How do you cover a protein surface that mixes greasy side chains, arginines and exposed loop backbone? Nonpolar groups favor burial, while charges and backbone amides need partners to make up for the water they lose. That is the problem posed by this site on holo-[acyl-carrier-protein] synthase from an Acidimicrobiaceae bacterium, and the binder here is a 90-residue minibinder.

Target sequence: MSTRSSILFKVVSIRTGIDILEVHRMRESILRTPNLRERLFFESEISFAYARANPYGALAARFCAKEAAMKALGKGMRGARFREIEVIRLPTGEPTLRFFGGAKETFLELGVVSLSVSMSHSETIASALCAFVIDEEVTPRS

Starting binder: MSESSEIAKRFARSLMEYMKEDMAILKSIREEQRERGGSYTESERKEINEILDLMMEDAEEYREVAKEIGDEEGLKEVKAIIAFIKEFRQ

Backbone model:
Amino acid sequence: MSTRSSILFKVVSIRTGIDILEVHRMRESILRTPNLRERLFFESEISFAYARANPYGALAARFCAKEAAMKALGKGMRGARFREIEVIRLPTGEPTLRFFGGAKETFLELGVVSLSVSMSHSETIASALCAFVIDEEVTPRS
Amino acid sequence: MSESSEIAKRFARSLMEYMKEDMAILKSIREEQRERGGSYTESERKEINEILDLMMEDAEEYREVAKEIGDEEGLKEVKAIIAFIKEFRQ
């Protein structure tokens, strides 16, 4: 490995989002407004959640993940919608996000080089954190 | 709107915020064109049409949610947005 005596600094920034939600609020909203479930979630997310012992905890966590991702994307002139952000699992079982439509455009424009999402829930509380690492390496222009 | 509709309200609020931001962008593009004179550029027309299409989709979804939760104020507000979209397209 050839290393120069001077080290080039890689400029990165981190964009984050976090959200928290009481599980009962998700349950009550879905039960009273059933179409809301399909407005918020992909069929894959619904199927996963309803296979769990606590489906509303799993849904609440995914709602939080989507909200966290929206916050990390920033104020979207393109309207990052809940159905533009999908929580999926990698073959390793690790959760990640897939973006569509305007959310995908914003994600690509930011130049995200690494994404992490973490979700958790108890019987009563769900939360999620989303972090984007962005390569801010800038070529000077005059 | 009831507390049991909290998630539906949060969903609808995000749509309304995006529609209002889009409306501001469209108004800015229109003001710039009026000051400059002439027609919209091809790039401007493409951007306008994309924004209007997204706004209409959001407005239709907002209206459905507002009906489901009984948000009469929201229904009035989205009607105004739909009227703006239709007027802007002319």

All structures and binding effects below are computed, and would take experiments to confirm.

At the start, the binder's first helix lays I7 and F11 against a hydrophobic patch that includes target L36, while binder R10 pairs with target D19 and E67. The second helix offers acidic side chains to target R39 and R81. Each design is compared with the working design, meaning the best one so far.

The first design, E3D, S4Y and D58W, is a poorer predicted binder. On helix 1, D3 only grazes target R25, with which E3 forms a salt bridge, and Y4 lies against target E28 and R32. On helix 2, W58 replaces a salt bridge to target R81 with packing. The lost charge pairs may be the cost, but the mutations are not separated.

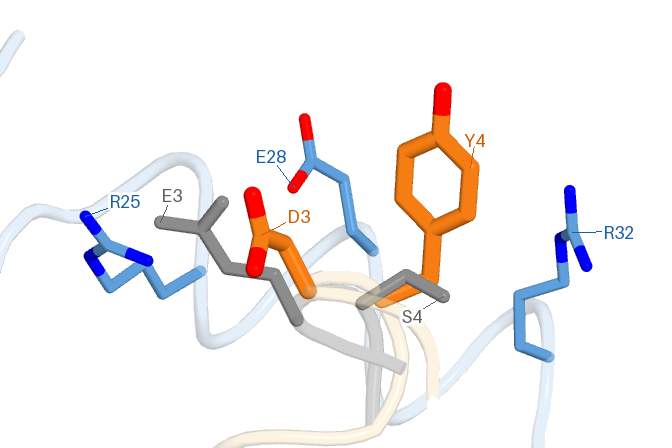
S4Y and E3D near target R25, E28 and R32, with old side chains in gray, new ones in orange and target residues in blue. Dashes in these pictures mark polar contacts in a single prediction; the discussion ignores those that don't recur across predictions.

S14N with E68Q is predicted to improve binding. S14, on helix 1, hardly reaches target F82, whereas N14 rests against it and hydrogen bonds to the backbone of target A80. Q68, on helix 2, gives up the glutamate's bonds to target N35 and R39 and sits against T33 and P34. Either mutation could be responsible, and both enter the working design.

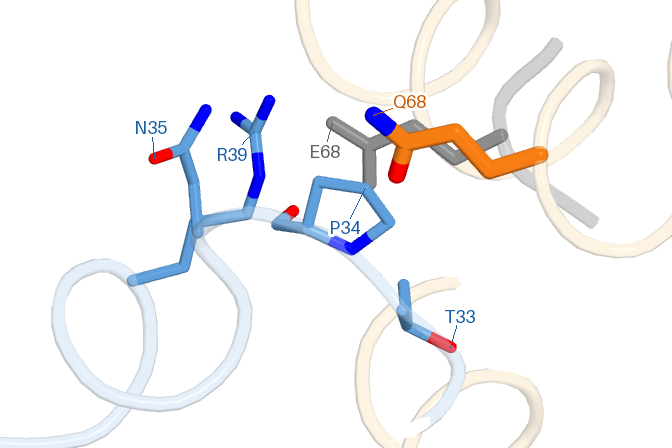
E68Q with target T33, P34, N35 and R39.

F11I with N14I gives a large predicted loss. The model finds no reliable binding arrangement, so there are no new contacts to read. The pair removes the ring lying against target L36, R39, L40 and F82, along with the amide that bonds to A80. Isoleucine is smaller than that ring, and its side chain cannot hydrogen bond.

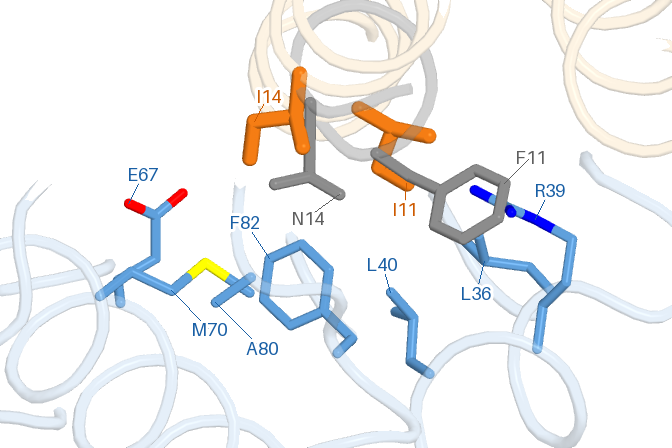
F11I and N14I among target L36, L40, A80 and F82.

E6Y leaves predicted binding about the same. This helix 1 position trades its salt bridge with target R25 for packing on both L21 and R25, while binder N14 loses its contacts with A80 and F82. Gains and losses may cancel, and E6 stays.

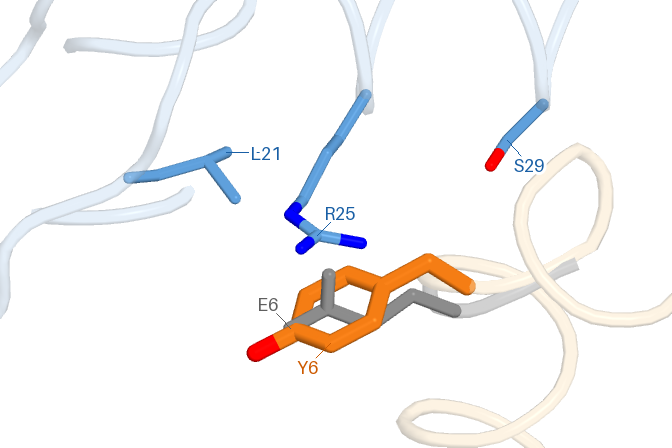
E6Y beside target L21, R25 and S29.

F11D is expected to be a much weaker binder, and no dependable complex emerges. This single mutation puts a short, charged side chain where the ring meets target L36, L40 and F82. Burying a carboxylate there is probably too costly, even with target R39 nearby.

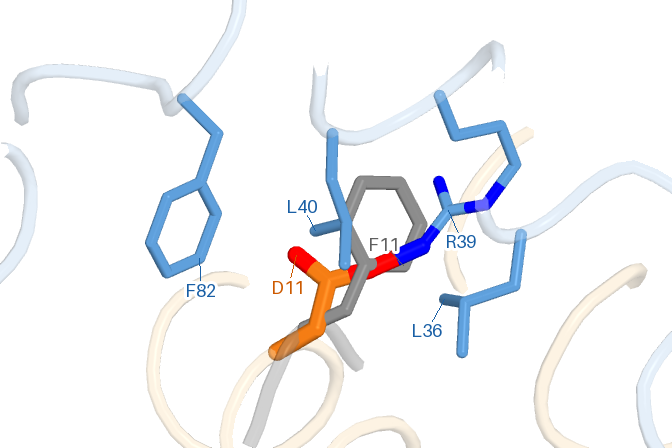
F11D with target L36, R39, L40 and F82.

E3M, Y18D and Q68L together come out far behind in the prediction, with no trustworthy placement on the target. E3 makes only glancing contact beforehand, but Y18, on helix 1, lies along target R78, G79 and R81 and hydrogen bonds to R78, and Q68 touches T33 and P34. The loss cannot be assigned to any one mutation.

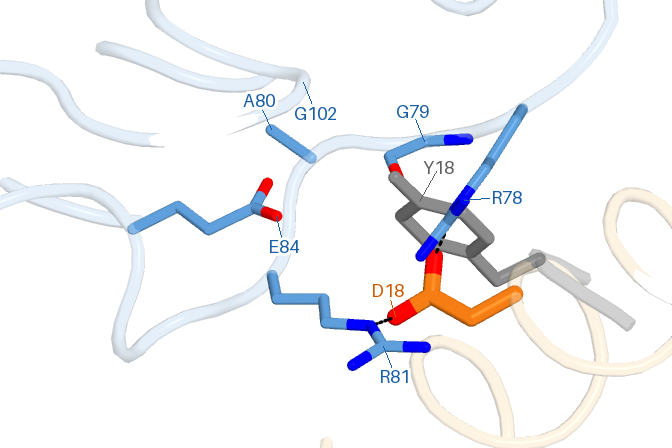
Y18D beside target R78, G79, A80 and R81.

F11L is predicted to impair binding. Leucine reaches the same target residues as phenylalanine, namely L36, R39, L40 and F82, but presumably fills the space less fully. Further along, binder Y18 and D22 lose their contacts with target R78. Hydrophobic character alone seems insufficient at position 11.

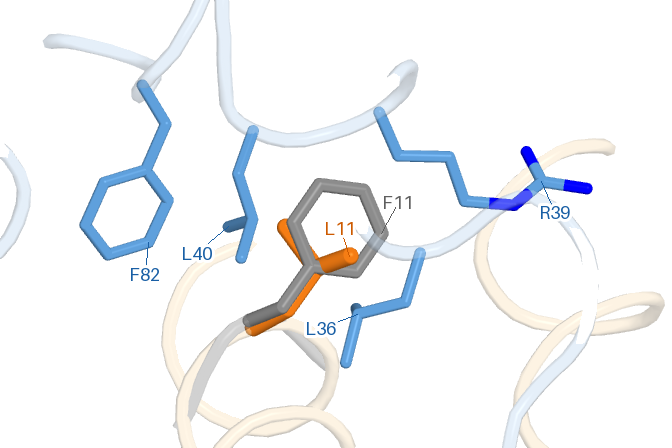
F11L against target L36, R39, L40 and F82.

Y18N is a better predicted binder and joins the working design. Asparagine keeps the contact with target G79 and hydrogen bonds to the backbone of A80, while the tyrosine's contacts with R78 and R81 go, as does binder D22's salt bridge to R78. A compact, neutral amide may fit this loop's backbone well enough to outweigh those losses.

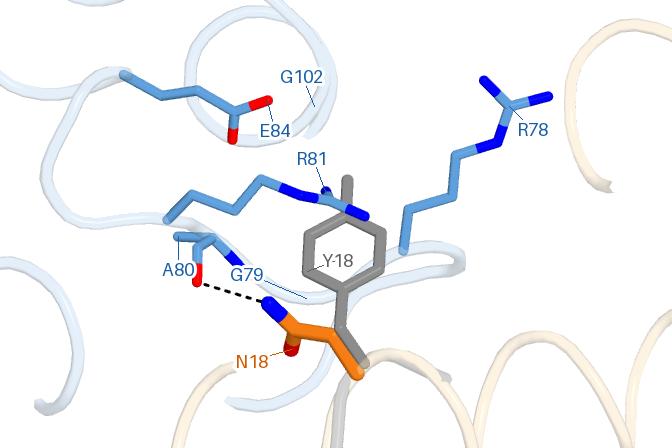
Y18N along target R78, G79, A80 and R81.

L54V, D58N and E61H, all on helix 2, produce a large predicted loss. Position 54 goes from marginal contact to no steady contact. N58 keeps a hydrogen bond to target R81 but loses the charge pairing, and H61 scarcely meets target R39, the salt bridge partner of E61. Removing acids that face arginines is the likeliest cause, though no mutation is isolated.

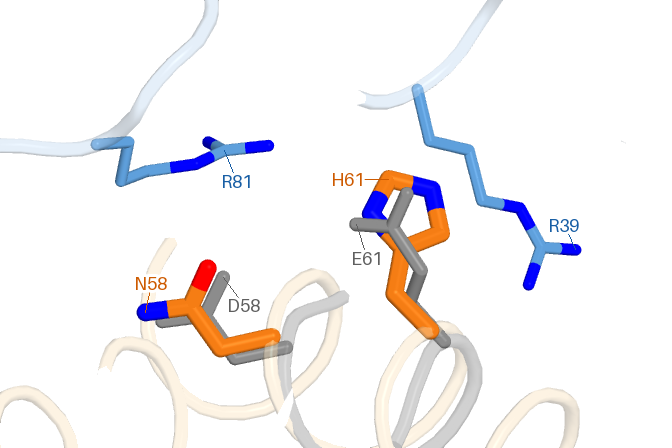
D58N and E61H with target R39 and R81.

With E6F, I51F and E64D, predicted binding is essentially unchanged. F6 covers target L21 and R25 without the salt bridge, and on helix 2, F51 gains packing against target R78 while the shorter D64 loses its pairing with R39. Added aromatic contact may offset the lost charge pairs. None is kept.

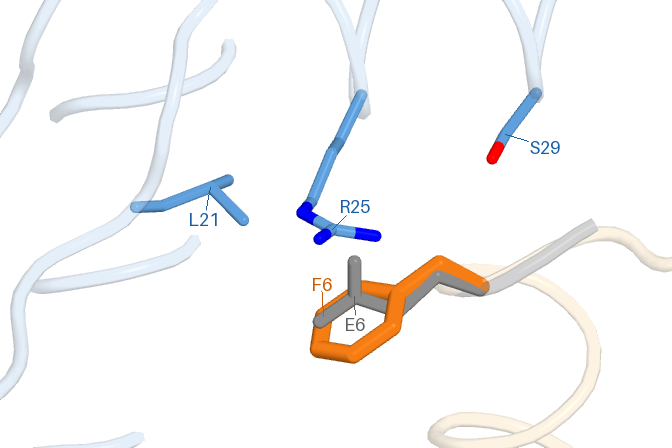
E6F near target L21, R25 and S29.

S43K makes no real difference to the prediction and is not adopted. Neither serine nor lysine at this helix 2 position holds a contact with the target, so the new charge has little to act on.

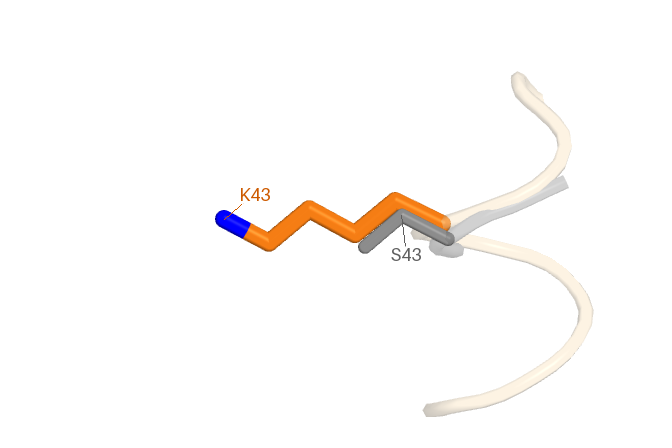
S43K, with no target residue close enough to draw.

E57S also comes out level in the prediction. Neither side chain at this helix 2 position engages the target steadily, and new contacts from binder N18 and L54 to target R81 bring no evident benefit. E57 remains.

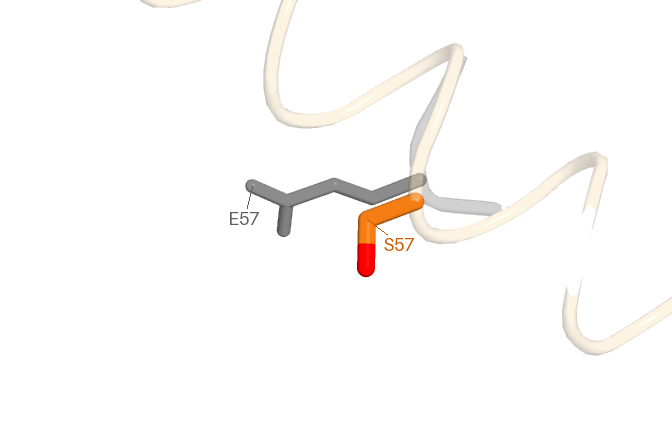
E57S, with no target residue within drawing range.

E6Y with E64A yields neither a predicted gain nor a loss. Y6 again exchanges the salt bridge to target R25 for packing on L21 and R25, and A64 loses the one to R39. Since E6Y alone is neutral on an earlier working design, the charge at 64 looks dispensable, perhaps because binder E61 also pairs with R39. The working design stands.

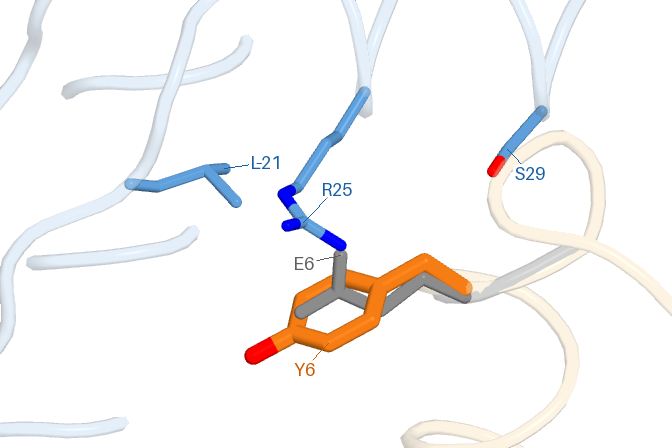
E6Y with target L21, R25 and S29.

E17D, E21N and D22Q, on helix 1, come out ahead in the prediction, and all are carried forward. Position 17 has no steady target contact either way. Where E21 and D22 only brush the target, N21 lies against K75 and hydrogen bonds to the backbone of G76, and Q22 bonds to the backbone of M77 and R78. Binder I25 and E47 also settle against target M77. Amides can both donate and accept hydrogen bonds, which plausibly suits this loop, although the credit belongs to the group.

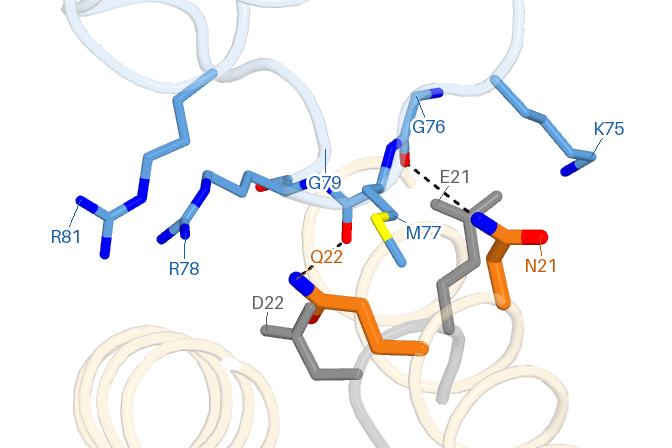
D22Q and E21N along target K75, G76, M77 and R78.

F11R, L54S and I69M make a far poorer predicted binder, for which no convincing complex is found. R11 would bring a positive charge into the hydrophobic patch beside target R39. On helix 2, S54 removes a leucine that now rests on target R78, and M69 replaces a residue that just skims T33. The other results at position 11 make F11R the main suspect, without proving it.

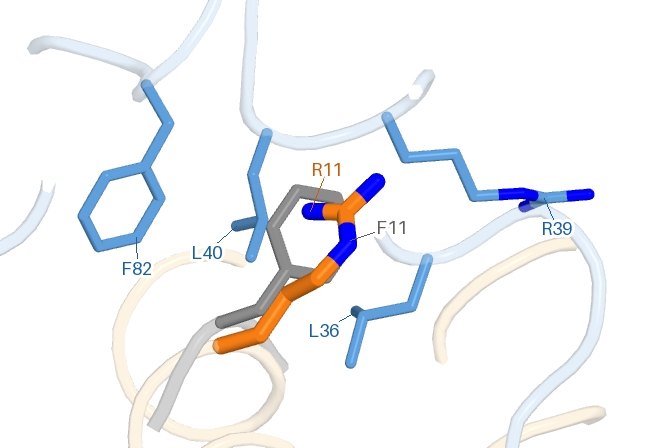
F11R amid target L36, R39, L40 and F82.

N18Q is expected to be a weaker binder. Glutamine keeps the hydrogen bond to the backbone of target A80 and adds packing on A80 and R81. However, binder N21 loses its contacts with target K75 and G76, and Q22 loses its bond to the R78 backbone. The extra methylene may push the loop out of register with those neighbors.

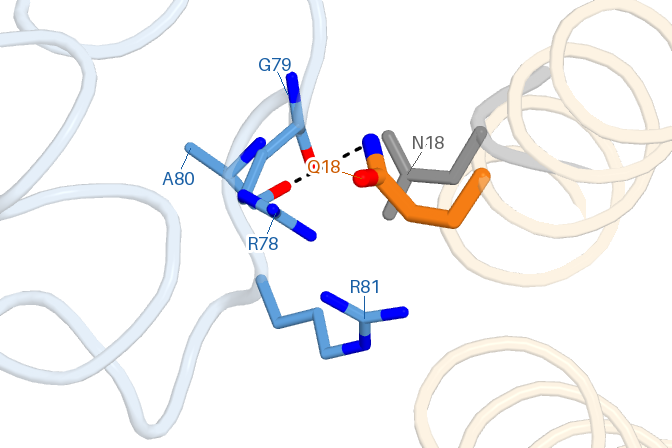
N18Q beside target R78, G79, A80 and R81.

E3G with E6K leaves the prediction roughly where it is. G3 no longer touches target R25, and K6 still lies against that arginine but replaces the salt bridge with a like charge. The contacts do not explain why this is tolerated. Neither mutation is kept.

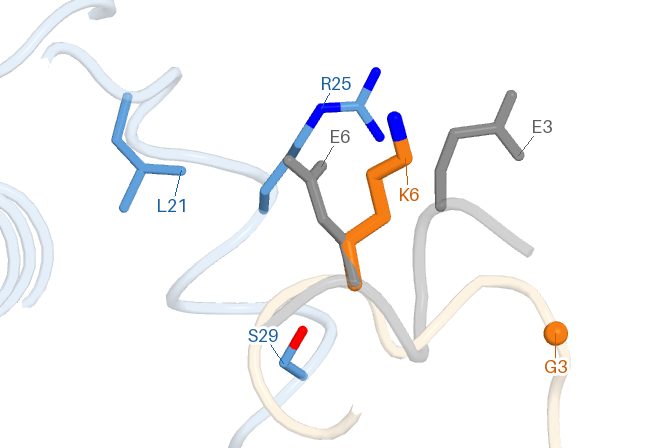
E6K and E3G near target L21, R25 and S29.

The best design overall carries S14N, E17D, Y18N, E21N, D22Q and E68Q. It is a far better predicted binder than the start, and its interface is modelled with confidence.

Final binder: MSESSEIAKRFARNLMDNMKNQMAILKSIREEQRERGGSYTESERKEINEILDLMMEDAEEYREVAKQIGDEEGLKEVKAIIAFIKEFRQ

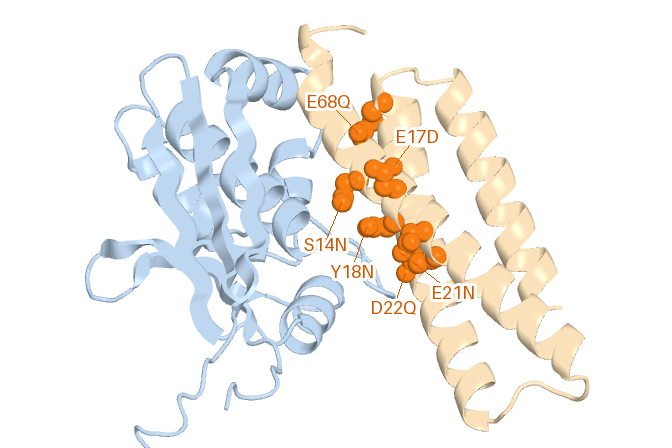
The final complex, with the target in pale blue, the binder in pale orange and side chains that differ from the start as orange spheres.

For this target, the predictions favor a large aromatic anchor at binder position 11, against target L36, L40 and F82. Leucine falls short there, and every design with isoleucine, aspartate or arginine fares much worse. Binder I7 and R10 also sit in the modelled core, making hydrophobic contacts and salt bridges respectively, but are never varied.

Along the target loop from K75 to F82, the predictions favor neutral amides that reach the backbone: N14, N18, N21 and Q22. Only position 18 is tested alone, and there asparagine is preferred to both tyrosine and glutamine, so extra bulk is best avoided.

On helix 2, they favor keeping the acids D58 and E61 opposite target R81 and R39, though that evidence comes from combined mutations, as does the support for Q68. Binder positions 6, 43, 57 and 64 tolerate the changes tried, and swapping in aromatic rings at position 6 brings no predicted gain.